# Fitting an antibody Fv to a helix-turn-helix protein

A helical surface that mixes small hydrophobic side chains with charged ones poses a double problem: a binder must cover the nonpolar patches closely while leaving each charge either paired or in water. The target here, a helix-turn-helix transcriptional regulator from uncultured Sutterella sp., presented such a surface to an antibody Fv.

Target sequence: MNMLRKSPTTTKPKAAPKNEKYVTPKEAAEILSVSVRTIWNWAADPRKKQAGFPTAIRLSKSVTRFPRSEIQAFAEAMRAA

Starting Fv: VH: QVQLVQSGAEVKKPGSSVKVSCKASGGTIRSYLISWVRQAPGQGLEWMGWIYLKHNLANYAQKFQGRVIITADESSNTAYMELNSLKSEDTAVYYCAKGLYDSYSSSYENSKGAAEIWGQGTMVTVSS VL: DIVLTQTPLSLPVSLGDQASISCRSSQSLVEGLAANNLHWYLQKPGQSPKLLIYKVSNRASGVPDRFSGSGSGTDFTLKISRVEAEDLGVYFCSQNSPSLTITFGAGTKLELK

Predicted complex (target, then binder):
């Protein structure tokens, strides 16, 4: 992996930061053509993690994100399989 | 046009391992999701797992988890399936296969989601 | 894992007959990029499997129109309107589940009476 994980220069993540590296559950659902409920079910499902569904990133109690590149990789695997 | 060419037949003793190769031509294996499927004599098709090198992803059927290792080498344009702790029940023809998904496709509708390109198969016989 | 149940396992026919093969899925195949990823393959003796029908009803390149696929949810059917000698062999359904696992039906051998 040639891309370093980028940390903001600020010391605190903000709720719902705009970031090309991350997607919301709603954005992930759109990319994968599933419901948001399905995104949450897959995030909790060890079999989806085995297949490469990304680990959710919890920024706060109520703010969850997924790495954009990993969601896109999973989408490509769904198309390729 | 893409082709998958597999290594030759092998005869193995129980307890040993086998590593079957699948060389791609007419395209770059890095961009392919390569599945491995086996077929025991007179029996049906059984999916073993796949590798998608571009994204460093692999997935295995539960039956084979812990015994199968699927890898790929971009420099030789070759995928591999290694099956360990062989038993007589592992006697089968082993296939590699891929669909026609093109990472340059602009829509999901160009994806067939199905294995259209198959290797010729590799017979692996496990006998004492 | 999703189980695909094919019936019949053996289908003796005369040339010119209509043939119908069923594939039933243990779970519905209706959501996501993997929705309706139910496919049919023909394997002739001594050959690798060849794709016939993808995504339930779409014929692969070069497949004659006497082959048709249908179904939704859990019940899927492959039909051959007039069997020809080149159609003999073993037919497999397969699915690519949302968990990105692949399963096959047990196969249906289409053979002459």
């Amino acid at each position: 992996m040639n891309m370093l994980r980028k940390s903001p220069t600020t010391t605190k993540p903000k709720a719902a930061p705009k970031n090309e590296k991350y997607v919301t559950p709603k954005e992930a659902a759109e990319i994968l053509s599933v419901s948001v409920r399905t995104i949450w079910n897959w995030a909790a499902d060890p079999r989806k993690k085995q297949a490469g569904f990304p680990t959710a990133i919890r920024l706060s109690k109520s703010v969850t994100r997924f790495p954009r590149s990993e969601i896109q990789a999973f989408a490509e695997a769904m198309r390729a399989a | 046009q893409v082709q998958l060419v597999q290594s030759g037949a092998e005869v193995k003793k129980p307890g040993s391992s086998v590593k079957v190769s699948c060389k791609a031509s007419g395209g770059t294996i890095r961009s392919y999701l390569i599945s491995w499927v086996r077929q025991a004599p007179g029996q049906g098709l059984e999916w073993m797992g796949w590798i998608y090198l571009k994204h460093n992803l692999a997935n295995y059927a539960q039956k084979f988890q812990g015994r199968v290792i699927i890898t790929a080498d971009e420099s030789s344009n070759t995928a591999y399936m290694e099956l360990n702790s062989l038993k007589s029940e592992d006697t089968a023809v082993y296939y590699c296969a891929k669909g026609l998904y093109d990472s340059y496709s602009s829509s999901y509708e160009n994806s067939k989601g199905a294995a259209e390109i198959w290797g010729q198969g590799t017979m692996v016989t496990v006998s004492s | 894992d999703i189980v695909l149940t094919q019936t019949p396992l053996s289908l003796p026919v005369s040339l010119g007959d209509q043939a119908s093969i069923s594939c039933r899925s243990s779970q519905s195949l209706v959501e996501g990029l993997a929705a309706n990823n139910l496919h049919w393959y023909l394997q002739k003796p001594g050959q690798s499997p060849k794709l016939l029908i993808y995504k339930v009803s779409n014929r692969a390149s070069g497949v004659p129109d006497r082959f048709s696929g249908s179904g939704s949810g859990t019940d899927f059917t492959l039909k051959i309107s007039r069997v020809e000698a080149e159609d003999l062999g073993v037919y497999f359904c397969s699915q690519n589940s949302p968990s990105l696992t692949i399963t096959f039906g047990a196969g249906t051998k289409l053979e002459l009476k």

Binder residues carry H: for the heavy chain or L: for the light chain, and target residues have no prefix. Numbering runs sequentially along each chain and follows no antibody scheme. Every structure, and every gain, loss or tie, was computed rather than measured.

## 1. H:E116Q, L:L29F and L:T101P

The variant combining H:E116Q, L:L29F and L:T101P ranked worse than the starting design. L:T101 in CDR-L3 had only grazed R47, while H:E116 in CDR-H3 and L:L29 in CDR-L1 had no lasting contact with the target. The variant could not be placed reliably. Altered loop shape was a possible cause, but no single mutation could be blamed.

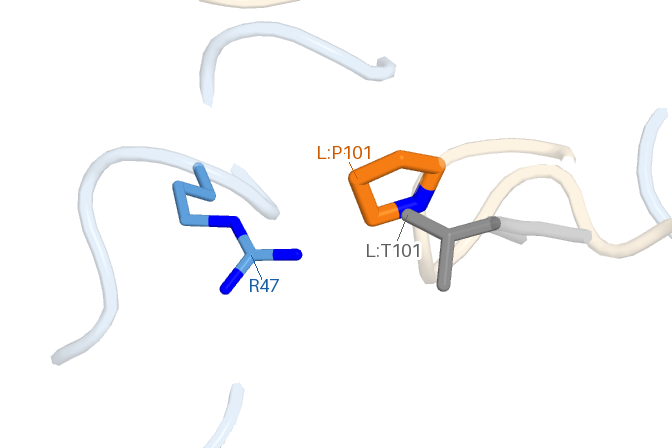
L:T101P is shown near R47, with the old side chain in gray, the new one in orange and the target in blue. The close-ups each come from a single predicted structure, whose polar contacts are dashed; the text follows the consensus of the predictions, so the two can differ.

## 2. L:N96P

L:N96P gave a better predicted binder and became the running best. The CDR-L3 asparagine had rested against A81 and hydrogen-bonded to its backbone; proline kept only the packing. Elsewhere, H:W50 met A77, L:A34 met M78, and L:N37 bonded to the M78 backbone, while H:L33 left A81, H:Y52 left A80 and L:P98 left W42. Proline restricts the backbone, and may have favored a loop shape that seated the target helix better.

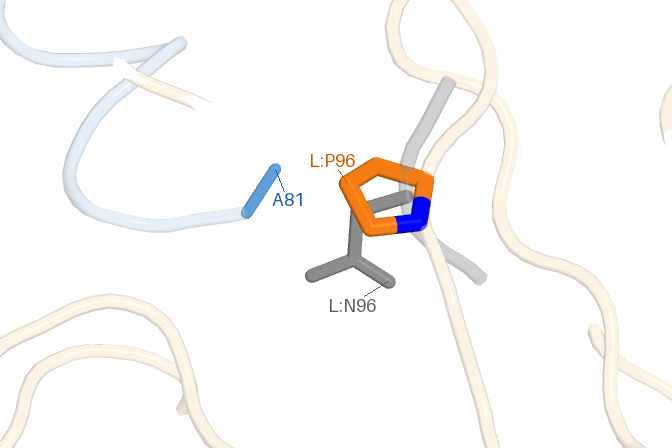
L:N96P is shown beside A81.

## 3. L:G32H

With L:G32H, the design ranked worse than the running best. The CDR-L1 glycine had formed a main-chain hydrogen bond with S33, whereas histidine merely brushed S33 and V34. Neighboring L:E31 lost its packing against V34 and its bond to T38, and H:W50 left A77. Glycine permits backbone angles that are costly for other residues, and this close approach may have depended on them.

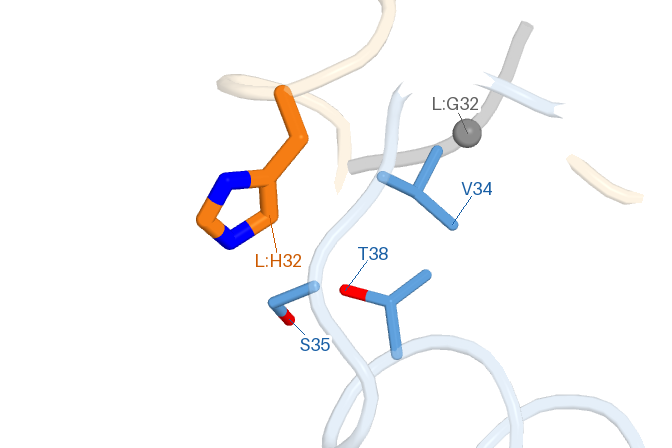
L:G32H appears with V34, S35 and T38, the old binder overlaid on the new pose.

## 4. H:H55E

H:H55E made a far poorer predicted binder. In CDR-H2, histidine had lain against A73 and E76 and hydrogen-bonded to the latter. With glutamate, no dependable arrangement of the complex emerged. The likely explanation was electrostatic: a partner for the E76 carboxylate had been replaced by another negative charge, next to the salt bridge from H:K54.

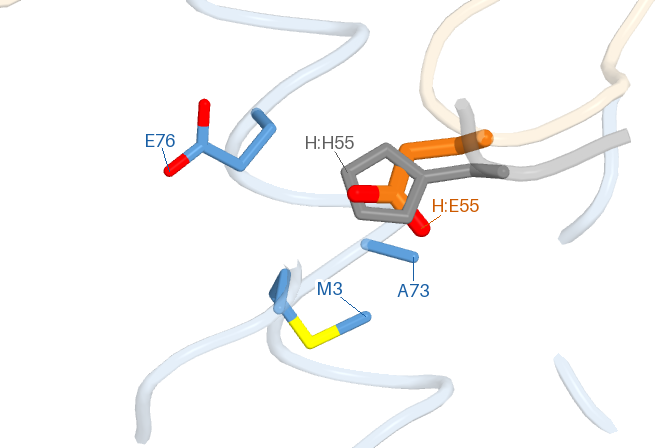
H:H55E is shown with M3, A73 and E76.

## 5. H:L33N

The H:L33N variant ranked far worse. The CDR-H1 leucine had covered A80, and without it the binding geometry became uncertain. Asparagine is similar in size but polar, and an alanine methyl group offers its amide nothing in exchange for lost water. That mismatch plausibly explained why a modest contact mattered so much.

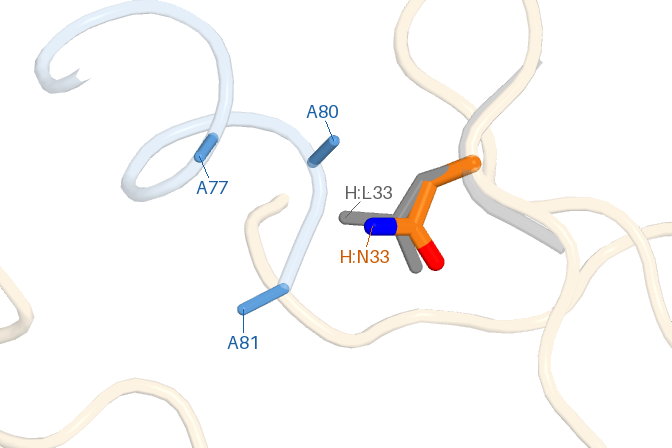
H:L33N is overlaid on the earlier design's pose, near A77, A80 and A81.

## 6. L:L33W

L:L33W, in the light chain, ranked worse. This CDR-L1 leucine had made a main-chain hydrogen bond with target L32 and nestled among L32, S33, A75, M78 and R79, bridging separate stretches of the target. Tryptophan retained only M78, suggesting that its rigid ring did not fit the same space. Contacts shifted elsewhere too: H:Y101 gained a bond to E76, for example, while L:E31 lost its bond to S35 and L:A34 left M78.

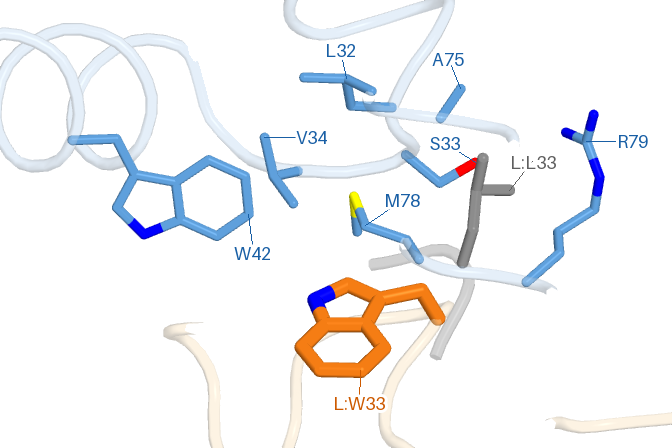
L:L33W is shown among target residues L32, S33, V34, W42, A75, M78 and R79.

## 7. H:A115S

H:A115S ranked better and joined L:N96P in the running best. Neither alanine nor serine at this CDR-H3 position engaged the target steadily, and the only change in contacts was that L:I102 no longer lay against A81. The contacts did not explain the improvement.

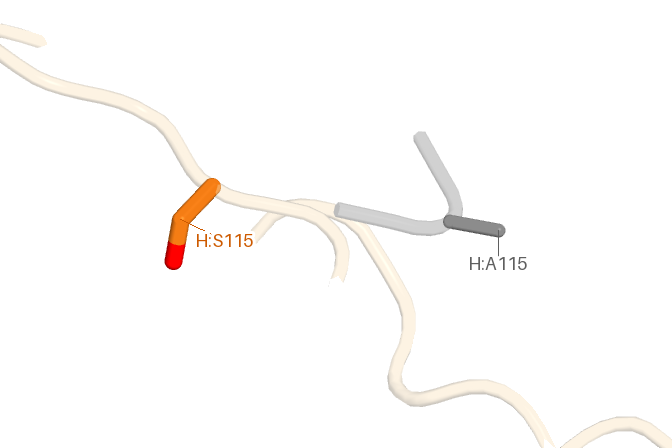
H:A115S is shown with the old binder overlaid on the new pose and no target residue near enough to draw.

## 8. H:Y52F

H:Y52F left the ranking about level, and the running best stayed as it was. Removing the hydroxyl from this CDR-H2 tyrosine removed a hydrogen bond to E76, but the ring still lay over E76 and A77, and H:L33 gained contact with A77. The hydroxyl seemed dispensable, perhaps because H:K54 and H:H55 already supplied E76 with polar partners.

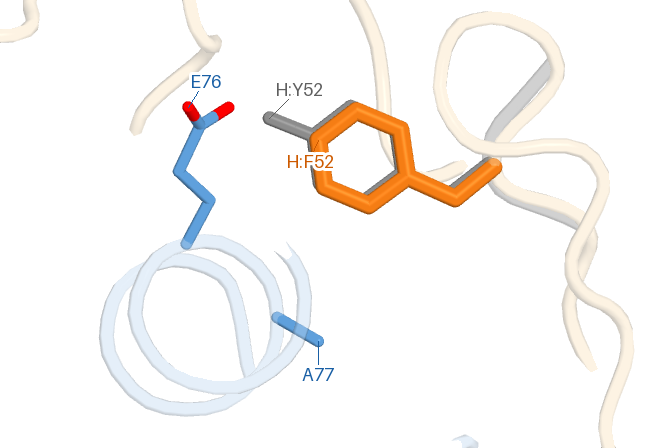
H:Y52F appears beside E76 and A77, the old binder superimposed on the new pose.

## 9. H:Y52F, H:Y104E and H:E116Q

Together, H:Y52F, H:Y104E and H:E116Q produced a better predicted binder, and all three were carried forward. Phenylalanine again kept the packing against E76 and A77 without the hydrogen bond. The two CDR-H3 positions had no persistent target contact before or after. Since H:Y52F alone had been neutral, the gain probably involved the CDR-H3 changes or the combination, though the contacts revealed no mechanism. H:E116Q had also been in variant 1, so belonging to a poorer combination had not made it unusable.

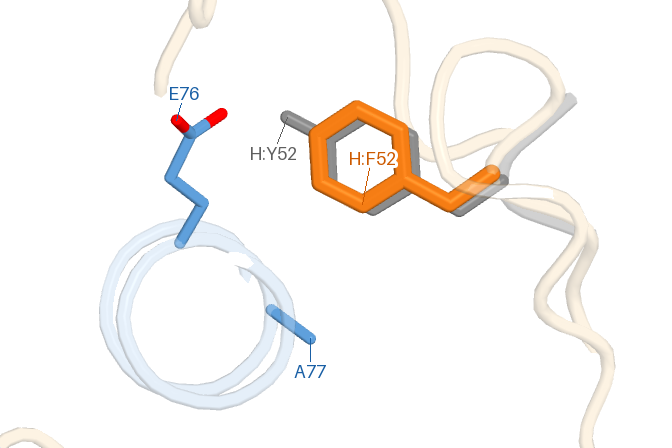
H:Y52F is shown with E76 and A77.

## 10. H:N110D

The H:N110D variant ranked about the same as the running best and was set aside. Neither the amide nor the carboxylate at this CDR-H3 position held a contact with the target, consistent with a site where an added charge mattered little.

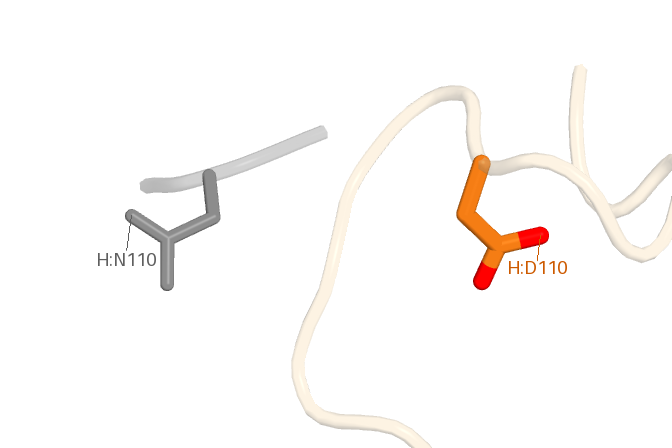
H:N110D is shown with the old binder placed on the new pose and no target residue within drawing range.

## 11. H:F52H, L:G32W and L:L33G

Combining H:F52H, L:G32W and L:L33G gave a far poorer predicted binder, for which no trustworthy pose was found. The ring over E76 and A77 became smaller and more polar, the glycine bonded to S33 became bulky, and the leucine bridging target L32 and M78 lost its side chain. Variants 3 and 6 made the light-chain changes plausible causes, but the effects could not be separated.

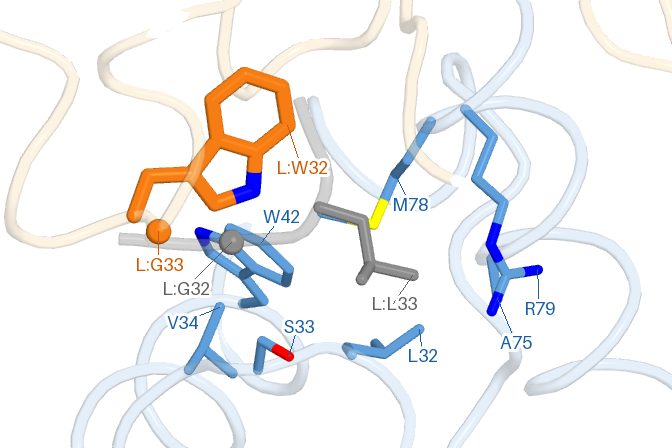
L:L33G and L:G32W are overlaid on the earlier design's pose, with target residues including L32, S33, M78 and R79.

## 12. L:A34R

L:A34R ranked worse. Arginine touched M78, as the CDR-L1 alanine had, but nearby L:N37 lost its packing against A81. The long, charged side chain found no salt bridge and may have disturbed a fit for which a methyl group sufficed.

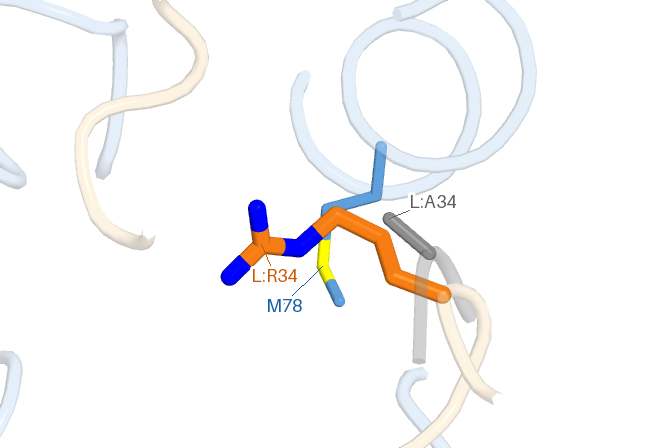
L:A34R appears beside M78, the old binder overlaid on the new pose.

## 13. H:L33W, H:Y108Q and L:G32Q

The variant carrying H:L33W, H:Y108Q and L:G32Q ranked far worse. Each original residue had engaged the target: H:L33 against A80, H:Y108 of CDR-H3 against R79, and L:G32 through its backbone bond to S33. Afterward, the complex could not be modelled with confidence. Crowding at A80, loss of an aromatic face beside R79 and strain in CDR-L1 were all possible contributors.

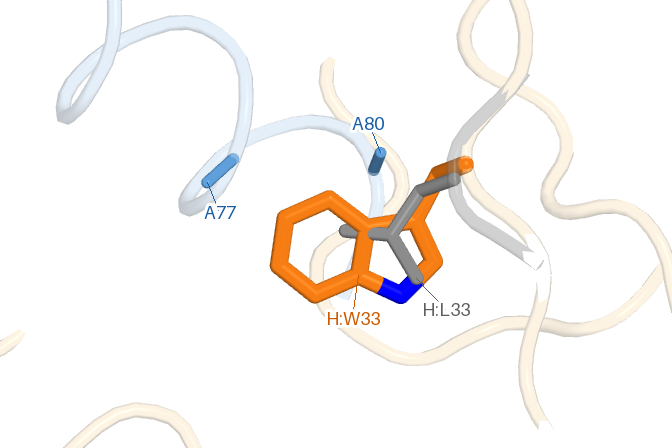
H:L33W is superimposed on the earlier design's pose, beside A77 and A80.

## 14. H:A58I, H:N110D and L:A35E

H:A58I, H:N110D and L:A35E together ranked better and entered the running best. In CDR-H2, isoleucine only skimmed Q50, as alanine had, and the other two positions remained without steady contacts. The differences lay elsewhere. H:N59 gained a hydrogen bond to Q50, and L:P98 gained packing against R47 and a backbone hydrogen bond to K48, while L:E31 released V34, S35 and T38. This redistribution may have accounted for the gain. H:N110D alone had been neutral, but neither of its companions was tested separately.

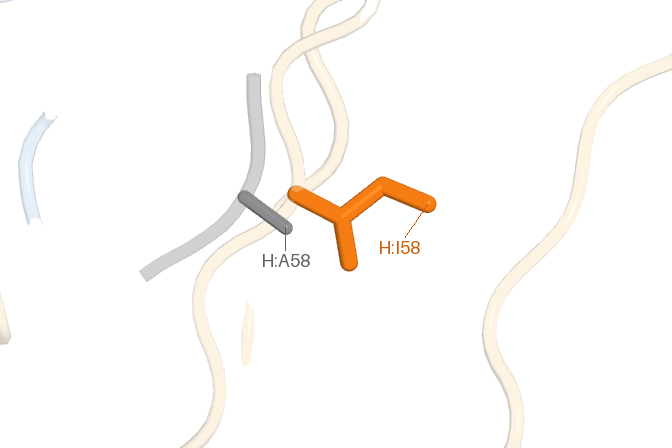
H:A58I is shown with no target residue close enough to draw.

## 15. L:L33T

A poorer predicted binder resulted from L:L33T. Threonine touched W42 but gave up leucine's backbone bond to target L32 and its packing among L32, S33, A75, M78 and R79. The pose shifted: H:L100 gained a main-chain bond to A80, while H:Y101 left A80, L:A34 left M78 and L:N37 left A81. With both larger and smaller replacements faring worse, the site appeared to favor leucine's particular shape and nonpolar surface.

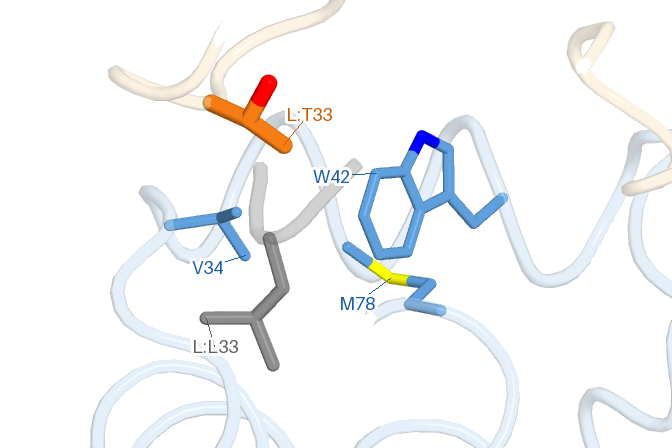
L:L33T appears with V34, W42 and M78, the old binder overlaid on the new pose.

## 16. H:L100F

H:L100F ranked worse. The CDR-H3 leucine had scarcely reached A80, whereas phenylalanine formed a main-chain hydrogen bond with it, and L:E31 regained V34, S35 and T38. However, L:P98 left R47, and the light chain's L:L100 lost A51 and A81. The added hydrogen bonds apparently did not make up for the lost CDR-L3 packing.

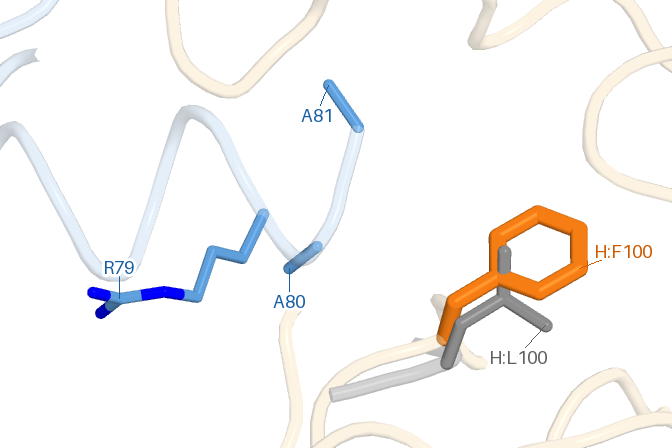
H:L100F is shown with R79, A80 and A81.

## What this target wants from a binder

Variant 14 was the best overall and ranked far better than the start, with a confidently predicted interface. It carried H:Y52F, H:A58I, H:Y104E, H:N110D, H:A115S, H:E116Q, L:A35E and L:N96P.

Final Fv: VH: QVQLVQSGAEVKKPGSSVKVSCKASGGTIRSYLISWVRQAPGQGLEWMGWIFLKHNLINYAQKFQGRVIITADESSNTAYMELNSLKSEDTAVYYCAKGLYDSESSSYEDSKGASQIWGQGTMVTVSS VL: DIVLTQTPLSLPVSLGDQASISCRSSQSLVEGLAENNLHWYLQKPGQSPKLLIYKVSNRASGVPDRFSGSGSGTDFTLKISRVEAEDLGVYFCSQPSPSLTITFGAGTKLELK

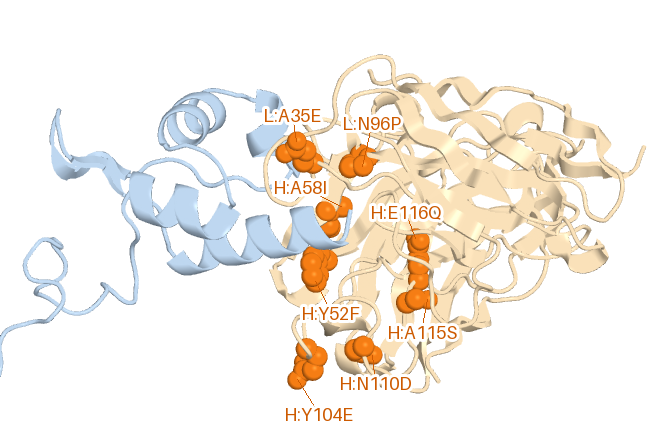
The final complex is shown with the target in pale blue, the binder in pale orange and the side chains that differ from the start as orange spheres.

The predictions favored close nonpolar cover of the target's last helix and its surroundings. Leucine suited L:33, between target L32 and M78, and H:33, over A80. L:L100 spanned A51, F74, A77, M78 and A81, though it was never varied. Around these, the preferred residues were glycine at L:32, a small alanine at L:34 and proline at L:96.

At E76, the favored arrangement was a salt bridge from H:K54, a hydrogen bond from H:H55 and an aromatic ring at H:52, with the hydroxyl optional. H:Y101 and H:Y108 lay against R79, while H:N59, L:P98 and L:S99 engaged the patch formed by R47, K48 and Q50.

The predictions argued against an acid facing E76, polar or oversized replacements for either leucine at position 33, and added bulk at L:32, L:34 or H:100. Extra hydrogen bonds were no guarantee of a better rank. Apart from L:N96P, the gains in predicted binding came from variants that preserved the central packing and altered residues at or beyond its edge.